# Nanobody variants against NADH-quinone oxidoreductase subunit C

The target, bacterial NADH-quinone oxidoreductase subunit C: MEKGRARLGDPEKGRHEVSQPVNHPAILETKEAFGETTLVVDPARIVDLCRHLKDSEKYVRLSGITAVDMHPAEPRFEVIYHLHSIEKNHRLRLKCLVSGVNPEIDSATGVWRSANWYEREVFDMFGIGFRNHPNLVRILMPIDWEGHPLRKDYPVHGYKYSYPSE

The starting nanobody, numbered sequentially along its chain: QWQLVESGGGLVQAGGSLRLSCTASGFTLSDYVTGWYRQTAGNEREWVAFIWKQGNTLYADSVKGRFTISRDNAKNTVYLQMNSLKPEDTAVYYCAAFDGGDSFPDHWGQGTPVTVSS

This is the structural model for those sequences.
């Protein structure tokens, strides 16, 4: 396991020019690894960047929003957006660092309607809020379930006696 | 051999300003993502501001508009200018550096306390 530091074959055209670099003030860093392009993004500007990527760069499809709990690191959470441009035949990952102290980020539902369900999954599993989401309620766990099961500090057996009966 | 040394902390009245400095020795600070964290007693450590190798910056929501991170490569020093300070900014402030491949800093200062009185 350790690292996927397997040396890939010949990357002579790993950069065959599948896509042009994206430039935008929200981008803090561009990483290329294992055939994937990842943009580290200022979370306060995520919606502006998403709108730009959809409208100007033709990443018209949002194929997922996920999160990673980096506990005990701070910023604790990485919120990951998976974008696809059919026109460019290119996939793009956006990574936003979100603090574990009152974790929140603006909702991308104004850019892609599909963000609605993905953001509810992330909220349900990790407890990360999405500001201006039209209906941010749990969809995988029962509505009165205590805690967020994909957090690294979630108990193995849950909060058995801590169910929010009140 | 490699060290980060913070300075500039102290007691200040609400509404005031402080400038924290963090000087690196034994390595080149601009080769790393660097930044500031803070911690109050009984609470989790909180990031405050980062500066990337290329100079792009990121701020926690609680300090945006009031704090400014900057770097002087010639002095191998990163700064945190803290304006419009509030009592809730009271904390021990830590300078840190990491190379993006790990979410935990590779280099860590010993901290400089800041107290903001009302």

All structures and all changes in binding described here were computed, not measured.

## 1. Phe104→Arg

The binder's Phe104, in the CDR3 loop, had no persistent contact with the target. Swapping it for arginine was predicted to destabilize the complex greatly, and the starting design was kept. The variant could not be placed reliably on the target, a result that the old residue's contacts did not explain.

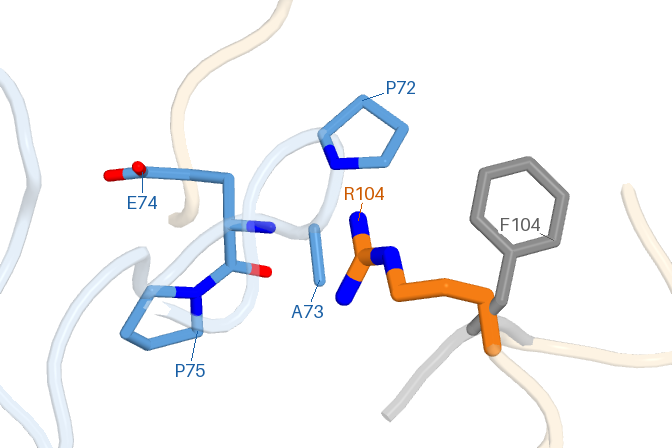
Phe104→Arg overlaid on the earlier pose, with the old side chain gray, the new one orange, and target residues Pro72, Ala73, Glu74 and Pro75 blue. In every panel, a dashed line is a polar contact in that particular model; the description keeps to bonds found in a majority of the models.

## 2. Ser103→Tyr

Ser103, also in CDR3, only grazed the target's Met70 and Ala73. With tyrosine there, computed binding went up, and the variant became the best design so far. Tyr103 hydrogen-bonded to target Glu29 and rested against Leu97. The ring probably covered nonpolar surface while carrying a hydroxyl to a partner beyond serine's reach.

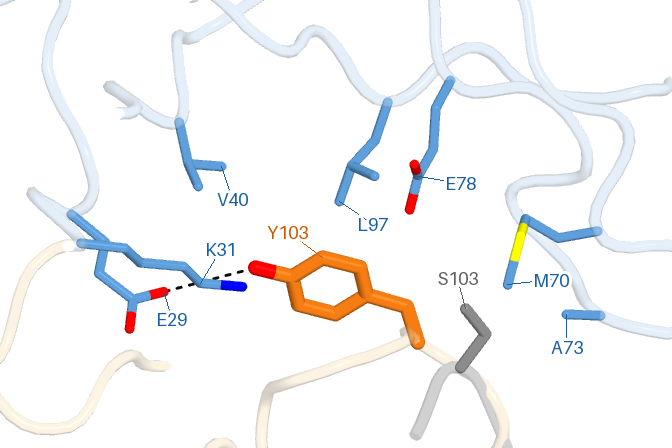
Ser103→Tyr among target residues including Glu29, Met70, Ala73 and Leu97.

## 3. Phe50→Ala

In CDR2, Phe50 lay against the target's Pro75 and Leu97. The alanine variant scored far below the best design so far and was dropped. No dependable binding arrangement emerged, probably because a methyl group could not cover the hydrophobic patch as the ring had.

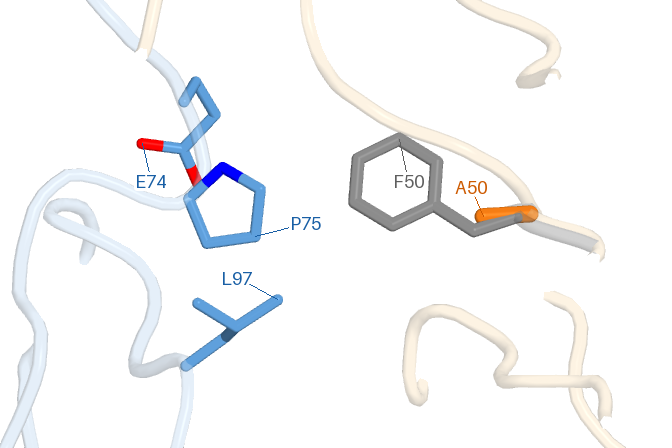
Phe50→Ala overlaid on the earlier pose, beside target Glu74, Pro75 and Leu97.

## 4. Asp102→Met

Asp102 of CDR3 leaned on the target's Met70. The methionine variant was predicted to bind much more weakly, so aspartate stayed. The new complex was too uncertain for its contacts to be read. Although methionine might seem a natural partner for Met70, the loop may have needed aspartate's charge or shorter shape.

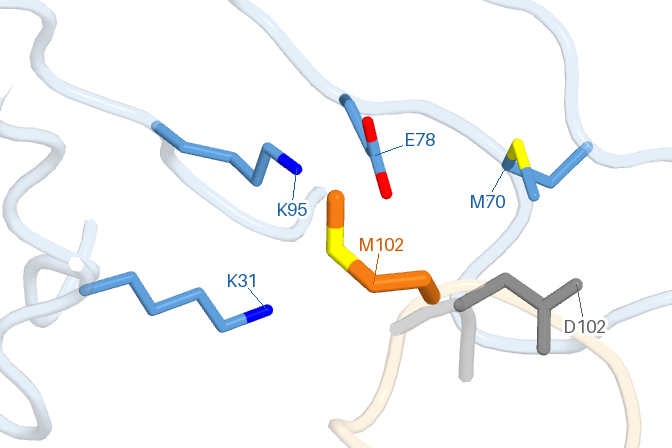
Asp102→Met overlaid on the earlier pose, with target Lys31, Met70, Glu78 and Lys95.

## 5. Phe50→Ser

This swap put a small polar residue in place of the CDR2 ring that covered target Pro75 and Leu97. Computed binding went down sharply, and Phe50 was retained. As with alanine, the binder had no well-defined placement, suggesting again that this patch needed a sizable nonpolar partner.

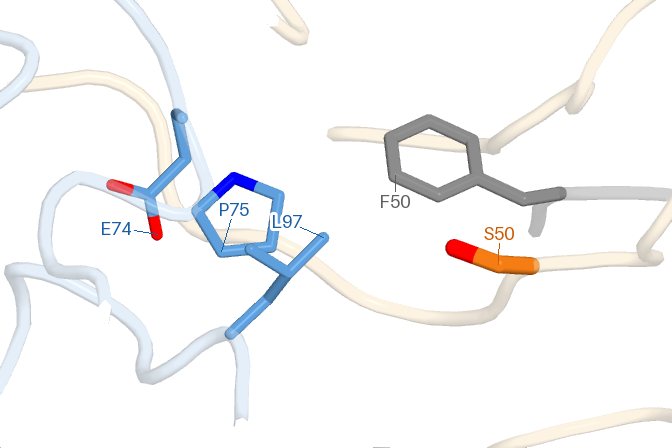
Phe50→Ser beside target Glu74, Pro75 and Leu97.

## 6. Val33→Ile + Phe104→Arg

Val33 in CDR1 brushed the target's Glu29, while Phe104 in CDR3 by now rested on target Ala73. Together, the swaps were predicted to stabilize the complex, and both were carried forward alongside Tyr103.

Ile33 still only brushed Glu29, and Arg104 sat near the target's Lys152, a normally unfavorable pairing of positive charges. These contacts did not explain the gain, and neither swap could be credited alone. Arg104 had fared very differently in variant 1, so its effect may have depended on Tyr103, Ile33 or both.

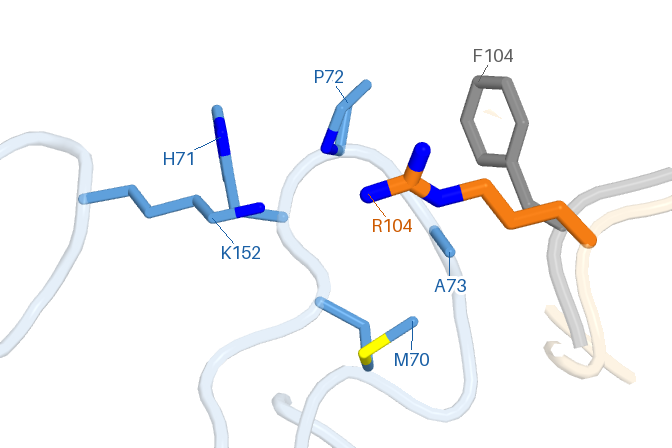
Phe104→Arg with target Met70, His71, Pro72, Ala73 and Lys152.

## 7. Asp102→Gly

In the best design so far, Asp102 made only glancing contact with target Met70. The glycine variant scored far below that design and was set aside. Gly102 had no lasting target contact, and the binder shifted: its Leu58 left target Pro43, and its Arg104 moved away from target Lys152. Taken with the methionine result, this suggested that aspartate helped hold CDR3 in shape despite touching the target so little.

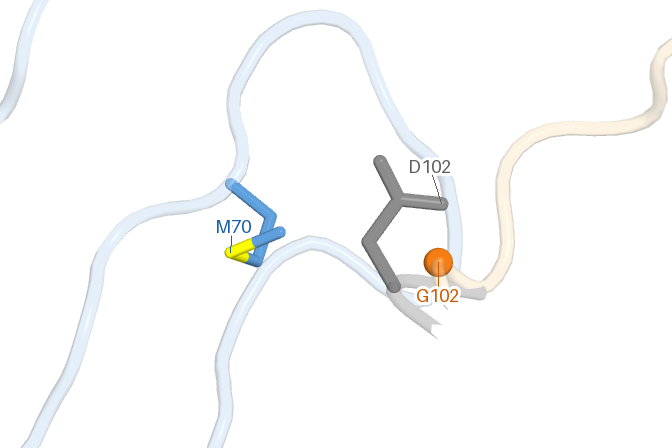
Asp102→Gly next to target Met70.

## 8. Tyr103→Glu

The binder's Tyr103 hydrogen-bonded to target Glu29 and lay against Val40 and Leu97. Glutamate was predicted to destabilize the complex severely and was not kept. The variant had no trustworthy docking geometry. The swap removed the ring and may also have brought a negative charge toward the acidic Glu29.

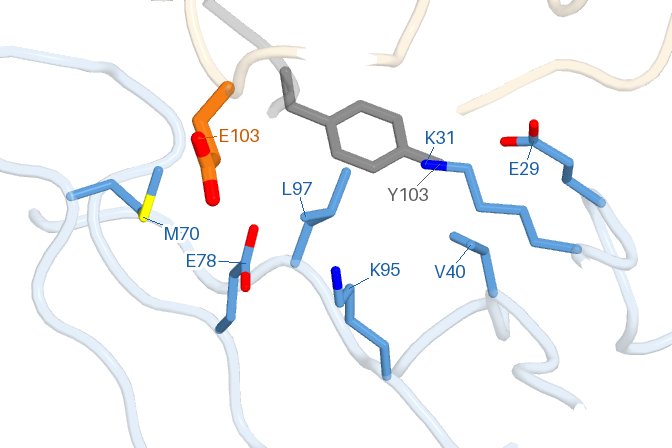
Tyr103→Glu overlaid on the earlier pose, among target residues including Glu29, Lys31, Val40 and Leu97.

## 9. Trp52→Phe

Trp52 in CDR2 pressed against the target's Leu28, Glu29 and Leu97 and hydrogen-bonded to Glu29. The phenylalanine variant was predicted to bind more tightly and became the best design so far.

Phe52 gave up that hydrogen bond and nestled against target Leu28, Glu29 and Val40, while the binder's Tyr103 gained a hydrogen bond to target Lys31. The smaller ring may have fitted this surface better and let Tyr103 settle, outweighing the lost bond.

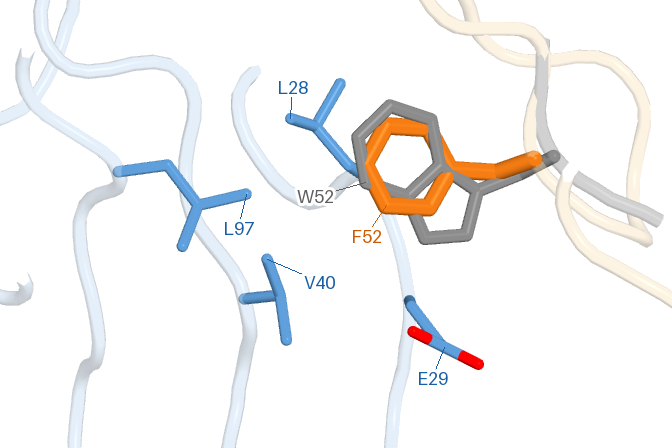
Trp52→Phe with target Leu28, Glu29, Val40 and Leu97.

## 10. Tyr103→Asp

Tyr103 now hydrogen-bonded to the target's Glu29 and Lys31 while resting on Leu97. With aspartate, computed binding went down steeply, so tyrosine remained. Asp103 formed a salt bridge with target Lys95 but also lay near the negatively charged Glu78. The new ion pair apparently could not make up for that repulsion and the loss of tyrosine's contacts.

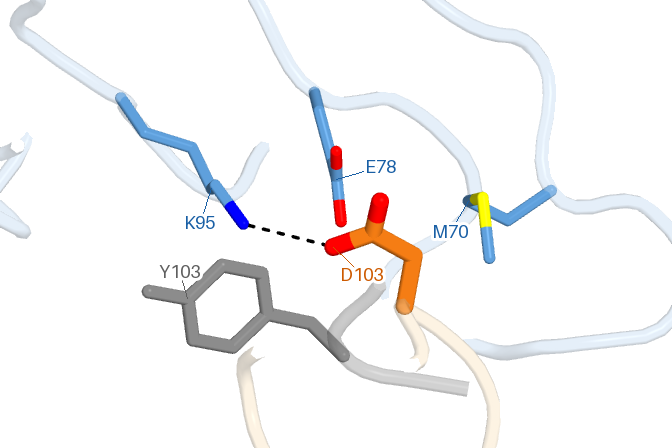
Tyr103→Asp with the old binder overlaid on the new pose, near target Met70, Glu78 and Lys95.

## 11. Asn56→Trp

Asn56 in CDR2 sat against target Leu28 and hydrogen-bonded to its backbone. The tryptophan variant scored far below the best design so far and was discarded. Its position on the target was uncertain. A bulky indole probably could not fit where the small amide had approached the main chain.

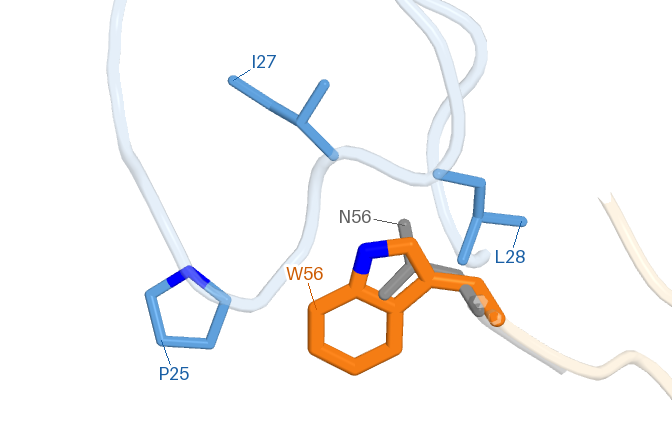
Asn56→Trp beside target Pro25, Ile27 and Leu28.

## 12. Tyr103→Ile

Here isoleucine replaced the CDR3 tyrosine that engaged target Glu29, Lys31 and Leu97. The variant was predicted to bind more weakly and was not carried forward. Ile103 found no stable partner on the target. Hydrophobicity alone seemed insufficient without tyrosine's reach and hydroxyl.

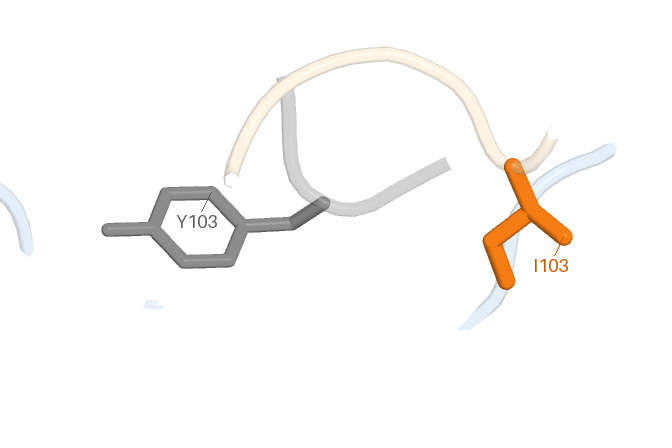
Tyr103→Ile with the old binder overlaid on the new pose.

## 13. Gln54→Pro + Asn56→Thr

Both CDR2 residues faced target Leu28: Gln54 skimmed it, while Asn56 lay against it and hydrogen-bonded to its backbone. The pair of swaps was predicted to destabilize the complex, and neither was kept. Pro54 and Thr56 reproduced the old contacts, which therefore did not explain the loss. Proline or the branched threonine may have strained the loop, but their effects could not be separated.

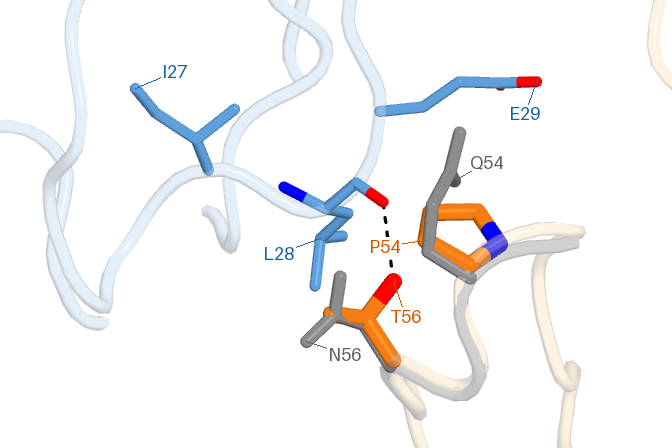
Gln54→Pro + Asn56→Thr with target Ile27, Leu28 and Glu29.

## 14. Thr28→Asp + Tyr103→Asp

The binder's Thr28, in CDR1, had no regular contact with the target, whereas Tyr103 held target Glu29, Lys31 and Leu97. Computed binding went far down, and the best design so far stood. Neither new aspartate engaged the target consistently, although the binder's Asp102 gained a salt bridge with target Lys95. Given variant 10, losing the tyrosine was probably enough to cause the drop, and the effect of Asp28 remained unknown.

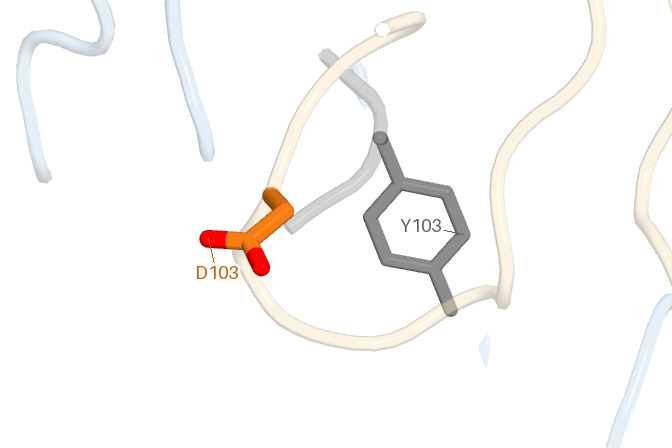
Tyr103→Asp in the double variant, with the old binder overlaid on the new pose.

## 15. Phe50→Trp

This swap enlarged the CDR2 ring that rested on target Pro75 and Leu97. The variant scored below the best design so far, leaving Phe50 in place. Trp50 kept those partners, but the binder's Phe52 lost contact with target Val40. An aromatic ring seemed to suit the site better than alanine or serine, though the larger one may have displaced its neighbor.

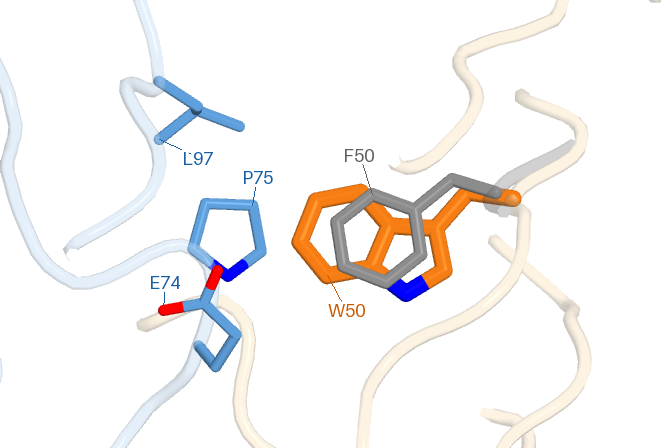
Phe50→Trp beside target Glu74, Pro75 and Leu97.

## 16. Lys53→Gly

Lys53 in CDR2 made only light contact with the target's Glu29. The glycine variant was predicted to bind more weakly, and lysine was retained. Gly53 had no sustained contact with the target. Lysine may have offered a loose electrostatic attraction to Glu29, or glycine may have made the loop too flexible.

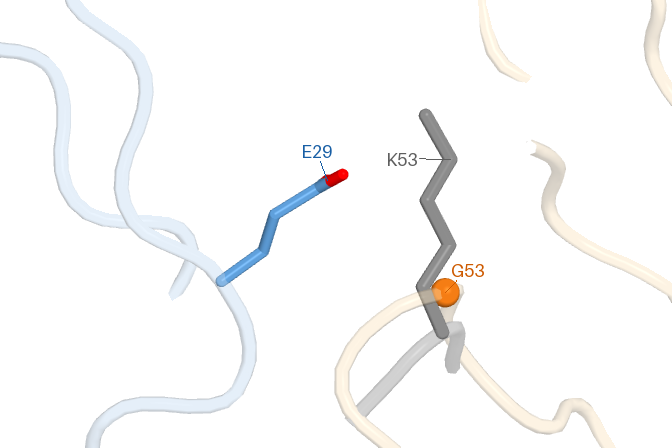
Lys53→Gly near target Glu29.

## 17. Ile33→Asn

Ile33 in CDR1 just reached target Glu29. With asparagine, computed binding was essentially unchanged, and the best design so far kept its isoleucine. Asn33 formed a hydrogen bond to Glu29, but this may only have repaid the cost of taking the polar groups out of water.

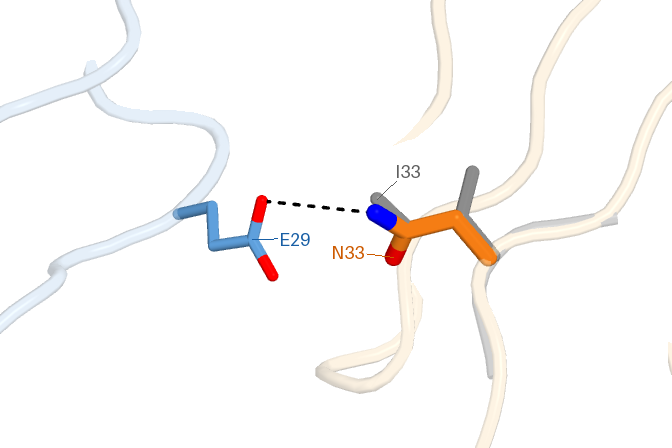
Ile33→Asn near target Glu29.

## 18. Phe52→Tyr + Tyr103→Ser

Phe52 lay against the target's Leu28, Glu29 and Val40, and Tyr103 engaged its Glu29, Lys31 and Leu97. Swapping both was predicted to destabilize the complex greatly, and the variant was dropped. No reliable structure of the complex emerged. Returning to serine probably undid the gain of variant 2, but the effect of the added hydroxyl at position 52 was not isolated.

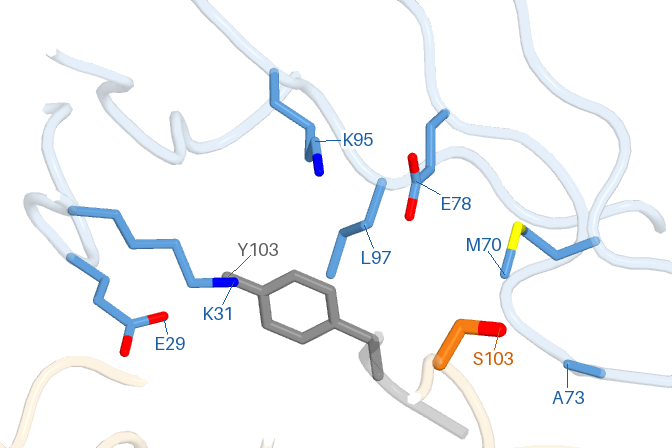
Tyr103→Ser overlaid on the earlier pose, among target residues including Glu29, Lys31 and Leu97.

## What this target wants from a binder

The best design overall was variant 9, which carried Val33→Ile + Trp52→Phe + Ser103→Tyr + Phe104→Arg. It scored far above the starting design, and its interface was predicted with confidence.

Its sequence: QWQLVESGGGLVQAGGSLRLSCTASGFTLSDYITGWYRQTAGNEREWVAFIFKQGNTLYADSVKGRFTISRDNAKNTVYLQMNSLKPEDTAVYYCAAFDGGDYRPDHWGQGTPVTVSS

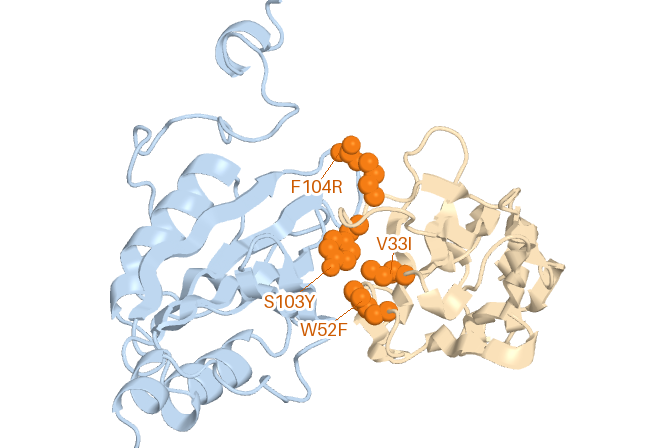
The whole final complex, with the target pale blue, the binder pale orange, and the side chains that differ from the start shown as orange spheres.

The predictions favored aromatic side chains of particular sizes at binder positions 50, 52 and 103. Phenylalanine at 50 covered target Pro75 and Leu97, and phenylalanine at 52 fitted against target Leu28, Glu29 and Val40. At both positions it scored above tryptophan. Tyrosine at 103 combined a ring on target Leu97 with hydrogen bonds to Glu29 and Lys31.

Around this core, the binder's compact Asn56 bonded to the backbone of target Leu28, and the backbone of its Gly101 bonded to target Lys31. Other binder residues also formed part of the interface but were never varied: Tyr37 bonded to the backbone of target Glu74, Trp47 lay on target Glu74 and Pro75, and Leu58 met target Leu28, Asp42 and Leu97. Arg104 bonded to the backbone of target Met70 in the final model while remaining near Lys152, but it was favored only when introduced with Ile33 into a design carrying Tyr103.

The predictions argued against small residues at binder position 50, a bulky ring at 56, and serine, isoleucine or acidic residues at 103. They also favored keeping Asp102 and Lys53, whose replacement lowered computed binding even though they made little contact with the target.